User: Which surface of the damage-inducible protein DinB does this nanobody cover?

The target sequence is MKSYFHQLFDYNYYCNKKLIEACSEMKEVSARTAELFSHILNAHHIWNARLNGSEPQYGVWDVHALSDWADIHYENQRASFELITNADDLEKRVGYENSEGRSFSNTLRDILFHILNHSTHHRAQIVAEIRASGAEPPALDYIFYKR

The starting nanobody is QVQLVESGGGPVEAGGSLRLSCAASGRTSDIVAMAWFRQAPGKEREFLSVLNWLINKTSIADSVKGRFTMSRDPAKITVYLQMNGLKPEDTAVYYCAARLIIGRRTSTDPKGYDDWGQGTQVTVSS

Here is the predicted structure of the unmutated complex.
């Protein structure tokens, strides 16, 4: 299971890197694209901070400058790989509070999958934004990555 | 509810060493972190160390870094605090704490911990 999650996080890293590259080549990045990509970075960071027992550095809707995206993305990947590598049991249930103070319980496996699935969901919105602007978005299909 | 029992305290000469133990029982499957705090007479509880139970990762307060080391035995659901180079300033009641829910409070905040042990006295003579 850990090896599979390492592979899925490698794919997630590749996808965000491709979007950073594409956005860096654009004359202008829309406010919505910047908000959505920042949200991917923030949500990933916040989950890593929860699991690590540390204070989050970013709010869920903070907006990051394009020039900061690669560093935040790298640090998110590094922290997630460390968590996956060092975890005793991915089936362990983790109690946590959300931003509204409500308590929930999920397996570590499901939290890791949520990071990946949430990122995929919002990347699809970003691809649509890039295409609507007249630019060609990168091809991010998982099976193309594995070819 | 998790019950926590500290042991291994007592008198020690300056420069000496002690190893504290804290055994957890009860709903131990809910533990996400265990920590050591201390409280000297007339002072607030001071954070010393935390072990993240999910990933077996420790953090040590700067004030004791290099002298104190935290570890665990997961089979016994027990954490240890190895204290070396003890000084009279280390004289305090040492508390074990468990976190069952990852809340908004940091791991250094005593209010972020759900269950506490009774404490064990460490007395360092000059």
């Amino acid at each position: 299971m850990k090896s599979y999650f390492h592979q899925l996080f490698d794919y997630n890293y590749y996808c965000n890197k491709k979007l950073i590259e594409a956005c860096s080549e654009m004359k202008e990045v829309s406010a919505r694209t910047a908000e959505l990509f920042s949200h991917i970075l923030n949500a990933h960071h916040i989950w890593n901070a929860r699991l690590n027992g540390s204070e989050p550095q970013y709010g869920v809707w903070d907006v990051h400058a394009l020039s900061d995206w690669a560093d935040i993305h790298y640090e998110n990947q590094r922290a997630s790989f460390e968590l996956i590598t060092n975890a005793d049991d991915l089936e362990k249930r983790v109690g946590y509070e959300n931003s509204e103070g409500r308590s929930f319980s999920n397996t570590l496996r499901d939290i890791l999958f949520h990071i990946l699935n949430h990122s995929t969901h919002h990347r699809a919105q970003i691809v649509a934004e890039i295409r609507a602007s007249g630019a060609e978005p990168p091809a991010l299909d998982y099976i193309f990555y594995k070819r | 509810q998790v019950q926590l029992v500290e042991s291994g305290g007592g008198p020690v000469e300056a420069g000496g060493s002690l190893r504290l133990s804290c055994a957890a029982s009860g709903r131990t499957s809910d533990i996400v972190a265990m920590a050591w705090f201390r409280q000297a007479p007339g002072k607030e509880r001071e954070f010393l160390s935390v072990l993240n139970w999910l990933i077996n990762k420790t953090s040590i307060a700067d004030s004791v870094k290099g002298r104190f080391t935290m570890s665990r035995d997961p089979a016994k659901i027990t954490v240890y605090l190895q204290m070396n180079g003890l000084k009279p300033e280390d004289t305090a009641v040492y508390y074990c704490a468990a976190r069952l829910i990852i809340g908004r409070r940091t791991s250094t905040d005593p209010k972020g911990y759900d269950d506490w042990g009774q404490g064990t006295q460490v007395t360092v003579s000059s």

Advisor: It covers two helix ends, their adjoining loops and a short strand. CDR1 meets target Lys92, CDR2 lies between target Leu51 and the stretch from Glu82 to Asp88, and CDR3 follows the strand from Val94 to Glu97. Numbering is sequential along each chain, without an antibody scheme. Every structure and binding outcome here is a computational prediction, not a measurement.

User: Binder Leu54 in CDR2 packs against target Lys92 and Val94, and its backbone hydrogen-bonds with that of Asp88. Would L54H hurt the predicted grip on the target?

Advisor: Yes, it is expected to weaken binding greatly. The variant has no reliable pose, so its contacts are unknown. A rigid, polar ring may fit poorly where leucine meets nonpolar surface. The starting design remains the running best.

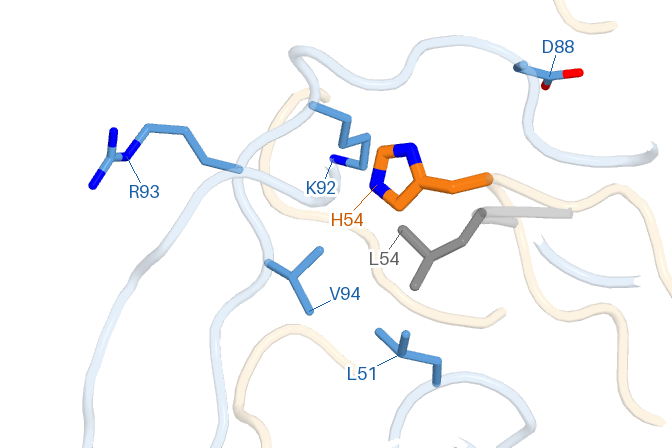
L54H overlaid on the earlier pose near target Asp88, Lys92 and Val94, with the old side chain gray, the new one orange and target residues blue. These views use one predicted model apiece and draw its polar contacts as dashes; the description keeps to bonds found in a majority of the models.

User: Binder Ile55 in CDR2 rests on target Leu83, Asn86 and Ala87, while Thr106 in CDR3 rests on Glu55. Is I55N+T106P a weaker or stronger partner?

Advisor: Stronger, the predictions suggest, and it becomes the running best. Binder Asn55 still touches target Leu83 and hydrogen-bonds to target Asn52, while Pro106 packs on Ser54 and Glu55. Binder Asn56 gains hydrogen bonds to target Asp88 and the Asn86 backbone. Binder Leu54 trades its backbone bond for packing on target Leu51. The amide may suit this partly polar patch, and proline may steady CDR3, but their contributions cannot be separated.

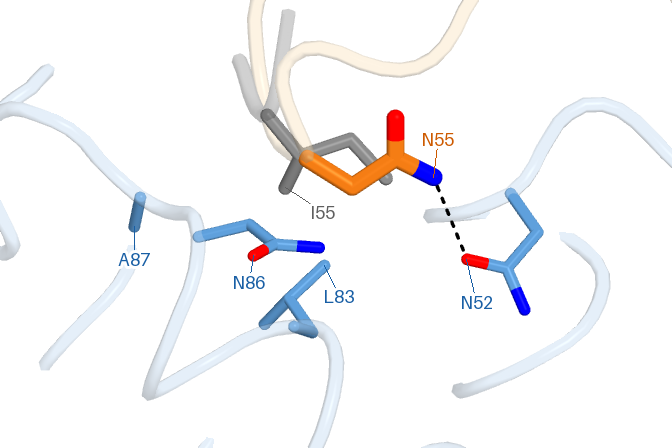
I55N beside target Asn52, Leu83, Asn86 and Ala87.

User: Binder Leu54 now touches target Leu51, Lys92 and Val94. Could L54F boost predicted binding?

Advisor: No, it is expected to reduce binding sharply, and no dependable pose emerges. Phenylalanine is hydrophobic like leucine, so ring size or shape is a likelier problem than polarity. Leu54 stays.

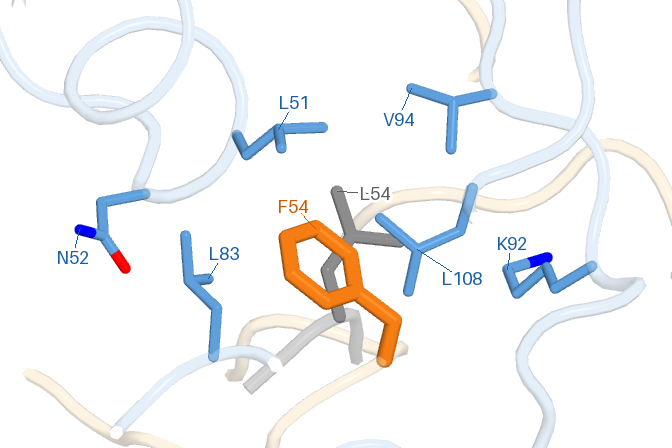
L54F among target Leu51, Leu83, Lys92, Val94 and Leu108.

User: Binder Asp30 in CDR1 only grazes target Lys92, as Gly103 in CDR3 does Arg50 and Glu97. Does D30S+G103W improve complementarity?

Advisor: No, predicted binding worsens, and neither substitution is kept. Binder Ser30 remains marginal, and Trp103 packs only on target Glu97. A bulky ring may suit this charged edge poorly, though the loss of binder Asp30 could also contribute.

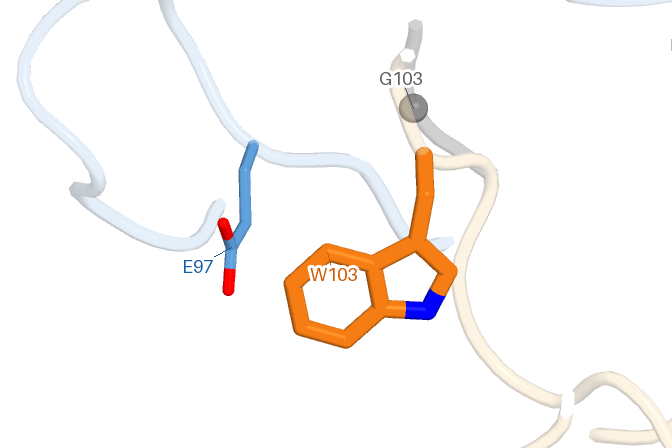
G103W next to target Glu97.

User: Does G103N alone, at that same lightly touching glycine, sacrifice binding strength?

Advisor: No, predicted strength improves, making this the running best. Binder Asn103 packs on target Arg50, Tyr96 and Glu97 and hydrogen-bonds to the Glu97 backbone. Binder Arg104 gains a salt bridge with Glu97. Binder Ile102 shifts toward target Gly53, giving up Leu51, Val94 and its backbone bond with Glu97. A small amide probably works because it can reach the strand's backbone without crowding it.

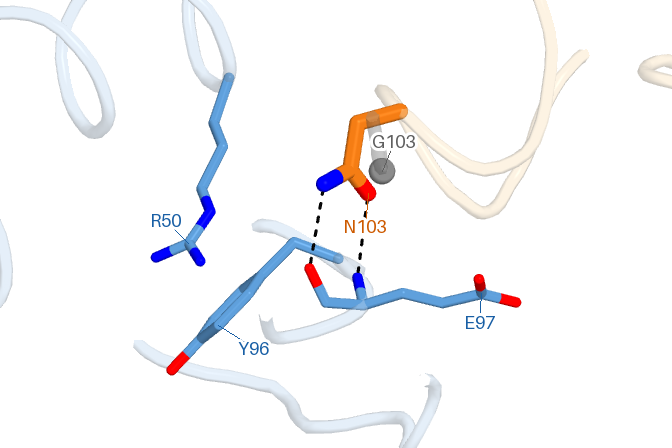
G103N with target Arg50, Tyr96 and Glu97.

User: Binder Ile102 in CDR3 packs on target Arg50, Gly53 and Tyr96, and pairs its backbone with Gly95. Would I102L hurt the grip?

Advisor: Yes, it is predicted to weaken binding, so Ile102 stays. Leu102 packs on target Arg50, Leu51, Val94 and Tyr96, with backbone bonds to Gly95 and Glu97, and binder Ser107 bonds to target Gly53. However, binder Asn103 loses its hydrogen bond and its packing on Arg50 and Tyr96. Leucine may favor a loop arrangement that conflicts with the neighboring asparagine.

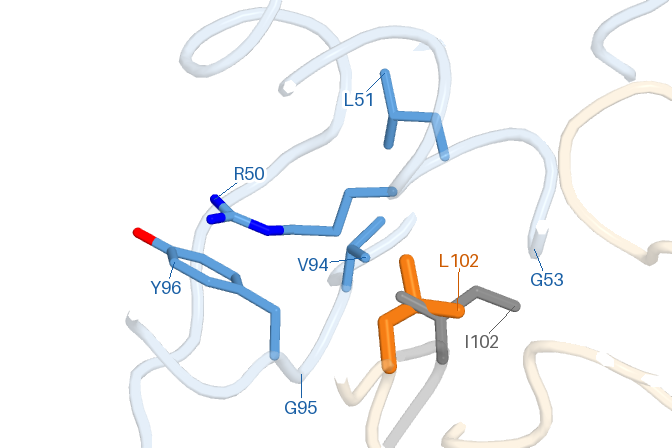
I102L amid target Arg50, Leu51, Gly53, Val94, Gly95 and Tyr96.

User: Binder Ser29 in CDR1 hydrogen-bonds through its backbone to target Lys92. Is S29R a weaker or stronger partner?

Advisor: Apparently neither, as predicted binding is about the same. Arg29 makes the same bond, which probably depends little on the side chain. The running best keeps serine.

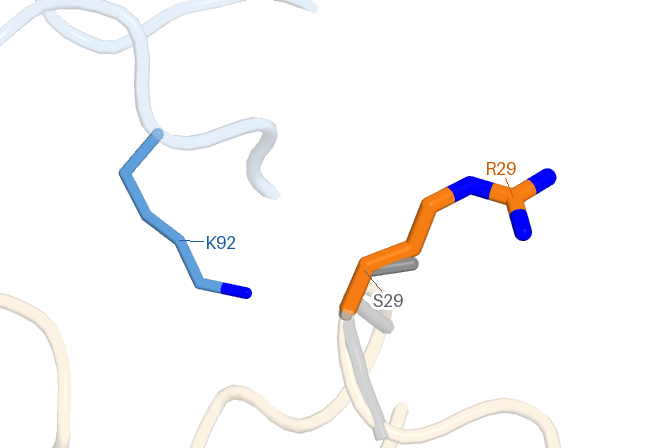
S29R near target Lys92.

User: Binder Asn103 touches target Arg50, Tyr96 and Glu97, with a hydrogen bond to the Glu97 backbone. Could N103F boost binding?

Advisor: No, a large drop is predicted, and Asn103 stays. Phe103 packs only on target Glu97, while binder Ile101 and Arg104 lose their packing there. Gains at target Val94 and Gly53 evidently do not compensate. The ring cannot replace the amide's hydrogen bond, and, as with tryptophan, its bulk may disturb the loop.

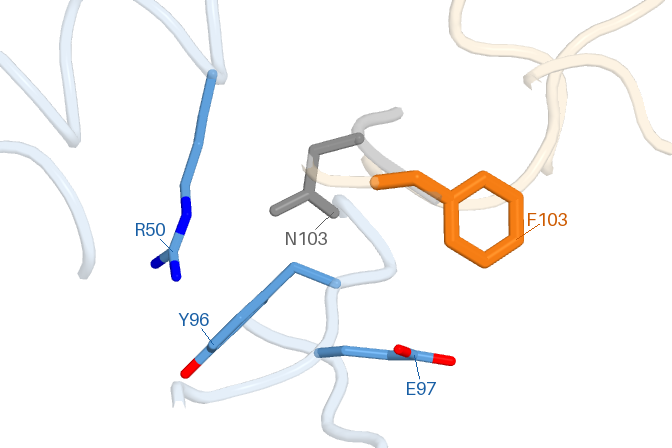
N103F beside target Arg50, Tyr96 and Glu97.

User: Binder Asp30 skims target Lys92, Asn56 in CDR2 bonds to Asn86 and Asp88, and Ile101 in CDR3 lies along Gly95, Tyr96 and Glu97. Does D30E+N56P+I101Y improve complementarity?

Advisor: No, modelled binding worsens, and all three are dropped. Binder Glu30 still hardly reaches the target. Pro56 rests on target Asn86 without either hydrogen bond, although binder Asn55 gains bonds to Glu82 and Asn86. Tyr101 hydrogen-bonds to target Glu97 but leaves Tyr96, as does binder Asn103. Losing the amide at 56 or loosening the strand packing could explain the decline, but neither is isolated.

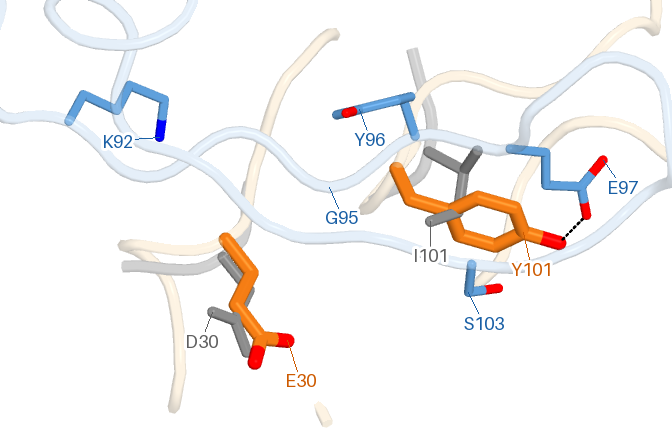
I101Y and D30E with target Lys92, Gly95, Tyr96 and Glu97.

User: Binder Gly112 in CDR3 has no lasting contact with the target. Does G112A sacrifice binding strength?

Advisor: No, predicted strength is roughly preserved, and the running best is unchanged. Ala112 also stays off the target. Binder Ile102 and Ser107 gain backbone bonds to target Glu97 and Gly53 respectively, while Ile102 and Asn103 lose some packing. These shifts may offset each other.

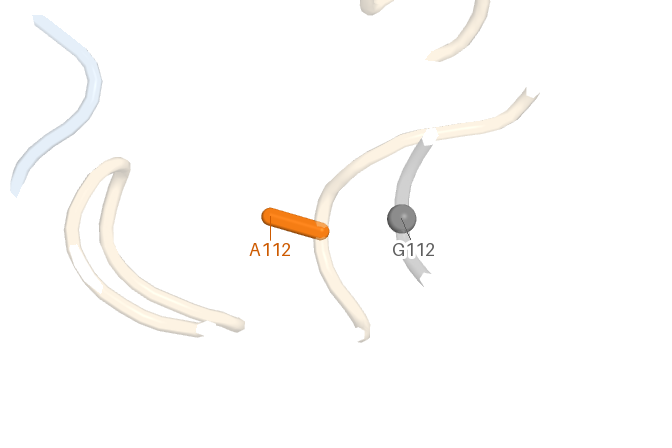
G112A, with no target residue close enough to show.

User: Would L54V hurt the grip, given binder Leu54's packing on target Leu51, Lys92 and Val94?

Advisor: No, predicted binding holds steady. Val54 packs on target Leu51, Val94 and Leu108, and binder Val32 and Ile102 gain contact with Val94. A compact, branched side chain seems sufficient for this hydrophobic patch. With no clear gain, Leu54 stays.

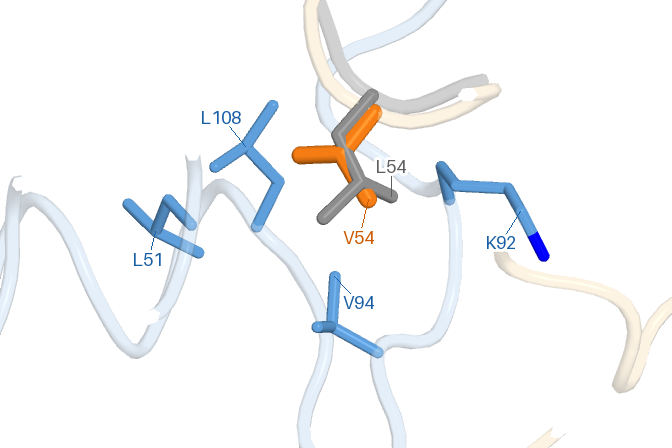
L54V among target Leu51, Lys92, Val94 and Leu108.

User: With that same leucine against target Leu51, Lys92 and Val94, is L54Y a weaker or stronger partner?

Advisor: Much weaker, by prediction, with no trustworthy pose, so it is discarded. Histidine, phenylalanine and tyrosine all fare badly despite differing in polarity, which suggests the space cannot accommodate a ring.

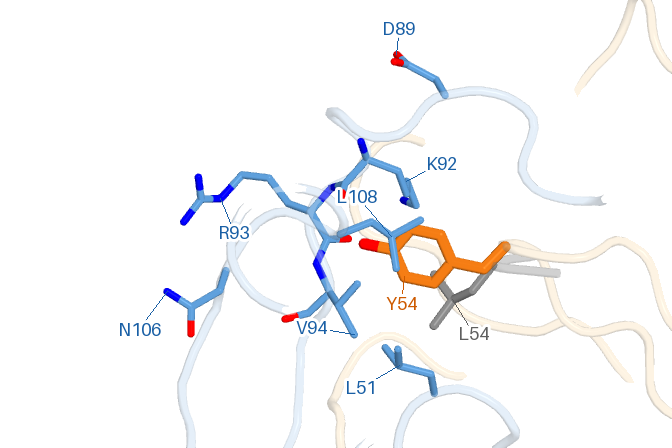
L54Y overlaid on the earlier pose near target Leu51, Lys92, Val94 and Leu108.

User: In CDR3, binder Ile102 contacts target Arg50, Gly53, Gly95 and Tyr96, Asn103 contacts Arg50, Tyr96 and Glu97, and Ser107 has no steady partner. Could I102L+N103G+S107F boost binding?

Advisor: Yes, a boost is predicted, and this becomes the running best. Binder Leu102 packs on target Arg50, Leu51, Val94 and Tyr96 and pairs its backbone with Gly95 and Glu97. Gly103 makes only slight contact, and binder Arg104 loses its salt bridge. Phe107 packs on target Asn52 and Gly53 and forms a backbone bond with Gly53.

I102L alone lowers predicted binding, so context matters. Glycine may let leucine settle while phenylalanine covers additional surface, but the credit belongs to the combination.

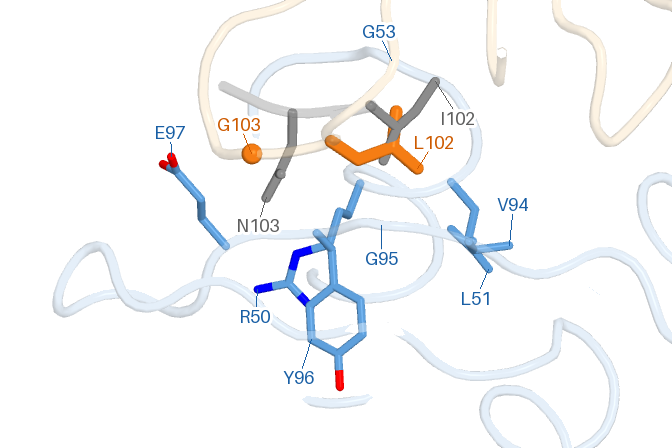
I102L and N103G with target Arg50, Leu51, Val94, Gly95, Tyr96 and Glu97.

User: Binder Pro106 now rests on target Ser54. Does P106Y improve complementarity?

Advisor: No, predicted binding worsens, so proline stays. Tyr106 packs on target Ser54 and Glu55 and hydrogen-bonds to Glu55. Those added contacts do not explain the decline, which may instead reflect the loss of proline's restraint on the loop.

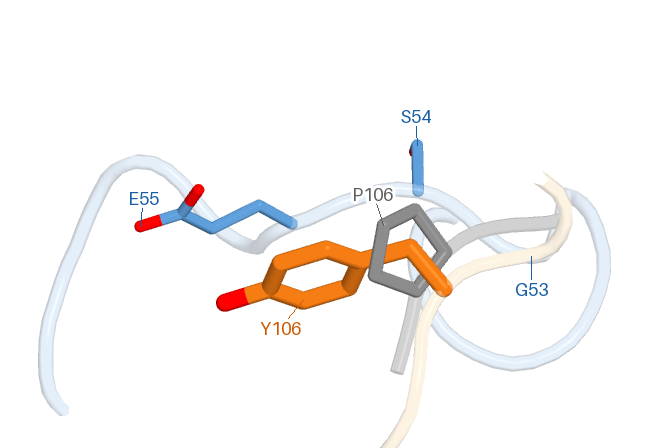
P106Y beside target Gly53, Ser54 and Glu55.

User: Binder Asn55 bonds to target Asn52 and touches Leu83, Lys57 in CDR2 forms a salt bridge with Glu82, and Leu102 spans Arg50, Leu51 and the strand. Does N55M+K57R+L102Y sacrifice binding strength?

Advisor: Yes, much predicted strength is lost, and the running best stands. Binder Met55 packs on target Leu83, Ala87 and Leu108 but lacks the Asn52 bond. Arg57 keeps the salt bridge but approaches the similarly charged target Arg78, while Tyr102 retains leucine's contacts. Binder Asn56 loses both hydrogen bonds, and Ile31 loses its backbone bond to target Lys92. Disrupted polar contacts and charge repulsion are plausible causes, though no single substitution can be blamed.

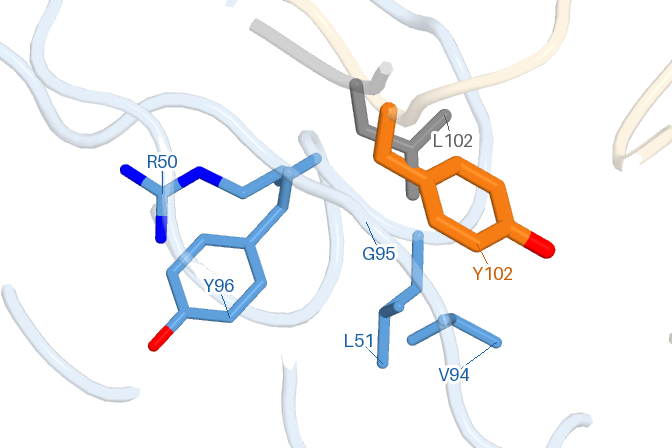
L102Y amid target Arg50, Leu51, Val94, Gly95 and Tyr96.

User: Which design is best overall?

Advisor: It carries I55N+I102L+T106P+S107F, with position 103 back at glycine. It is predicted to bind far better than the start, with a confidently modelled interface.

Its sequence is QVQLVESGGGPVEAGGSLRLSCAASGRTSDIVAMAWFRQAPGKEREFLSVLNWLNNKTSIADSVKGRFTMSRDPAKITVYLQMNGLKPEDTAVYYCAARLILGRRPFTDPKGYDDWGQGTQVTVSS

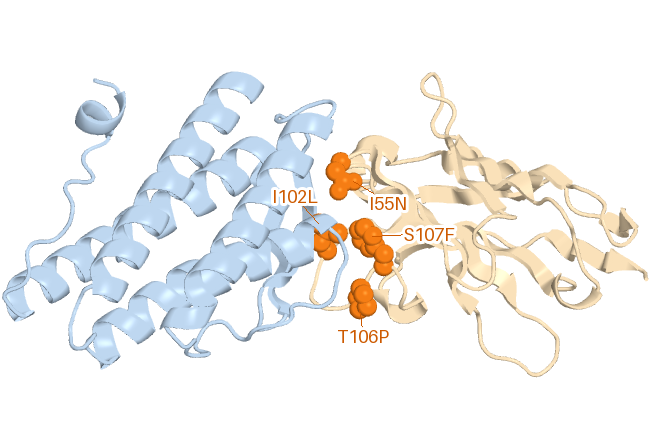
The final complex, with the target pale blue, the binder pale orange and side chains that differ from the start as orange spheres.

User: What does this target want from a binder?

Advisor: In CDR2, the predictions favor leucine or valine at binder position 54, against target Leu51 and Val94. Beside it they favor a polar network, with binder Asn55 bonding to target Asn52, Asn56 to Asn86 and Asp88, and Lys57 pairing with Glu82. CDR1 adds backbone bonds to target Lys92, and position 29 accepts serine or arginine.

In CDR3, they favor aliphatic residues at 101 and 102 along the target strand, with backbone pairing to Gly95 and Glu97. Position 103 is best kept small and matched to its neighbors: asparagine with Ile102, or glycine with Leu102 and Phe107. Pro106 and Phe107 cover the target from Asn52 to Ser54.

The predictions disfavor aromatic rings at binder positions 54 and 103, tyrosine in place of Pro106, and combinations that break the hydrogen bonds of Asn56.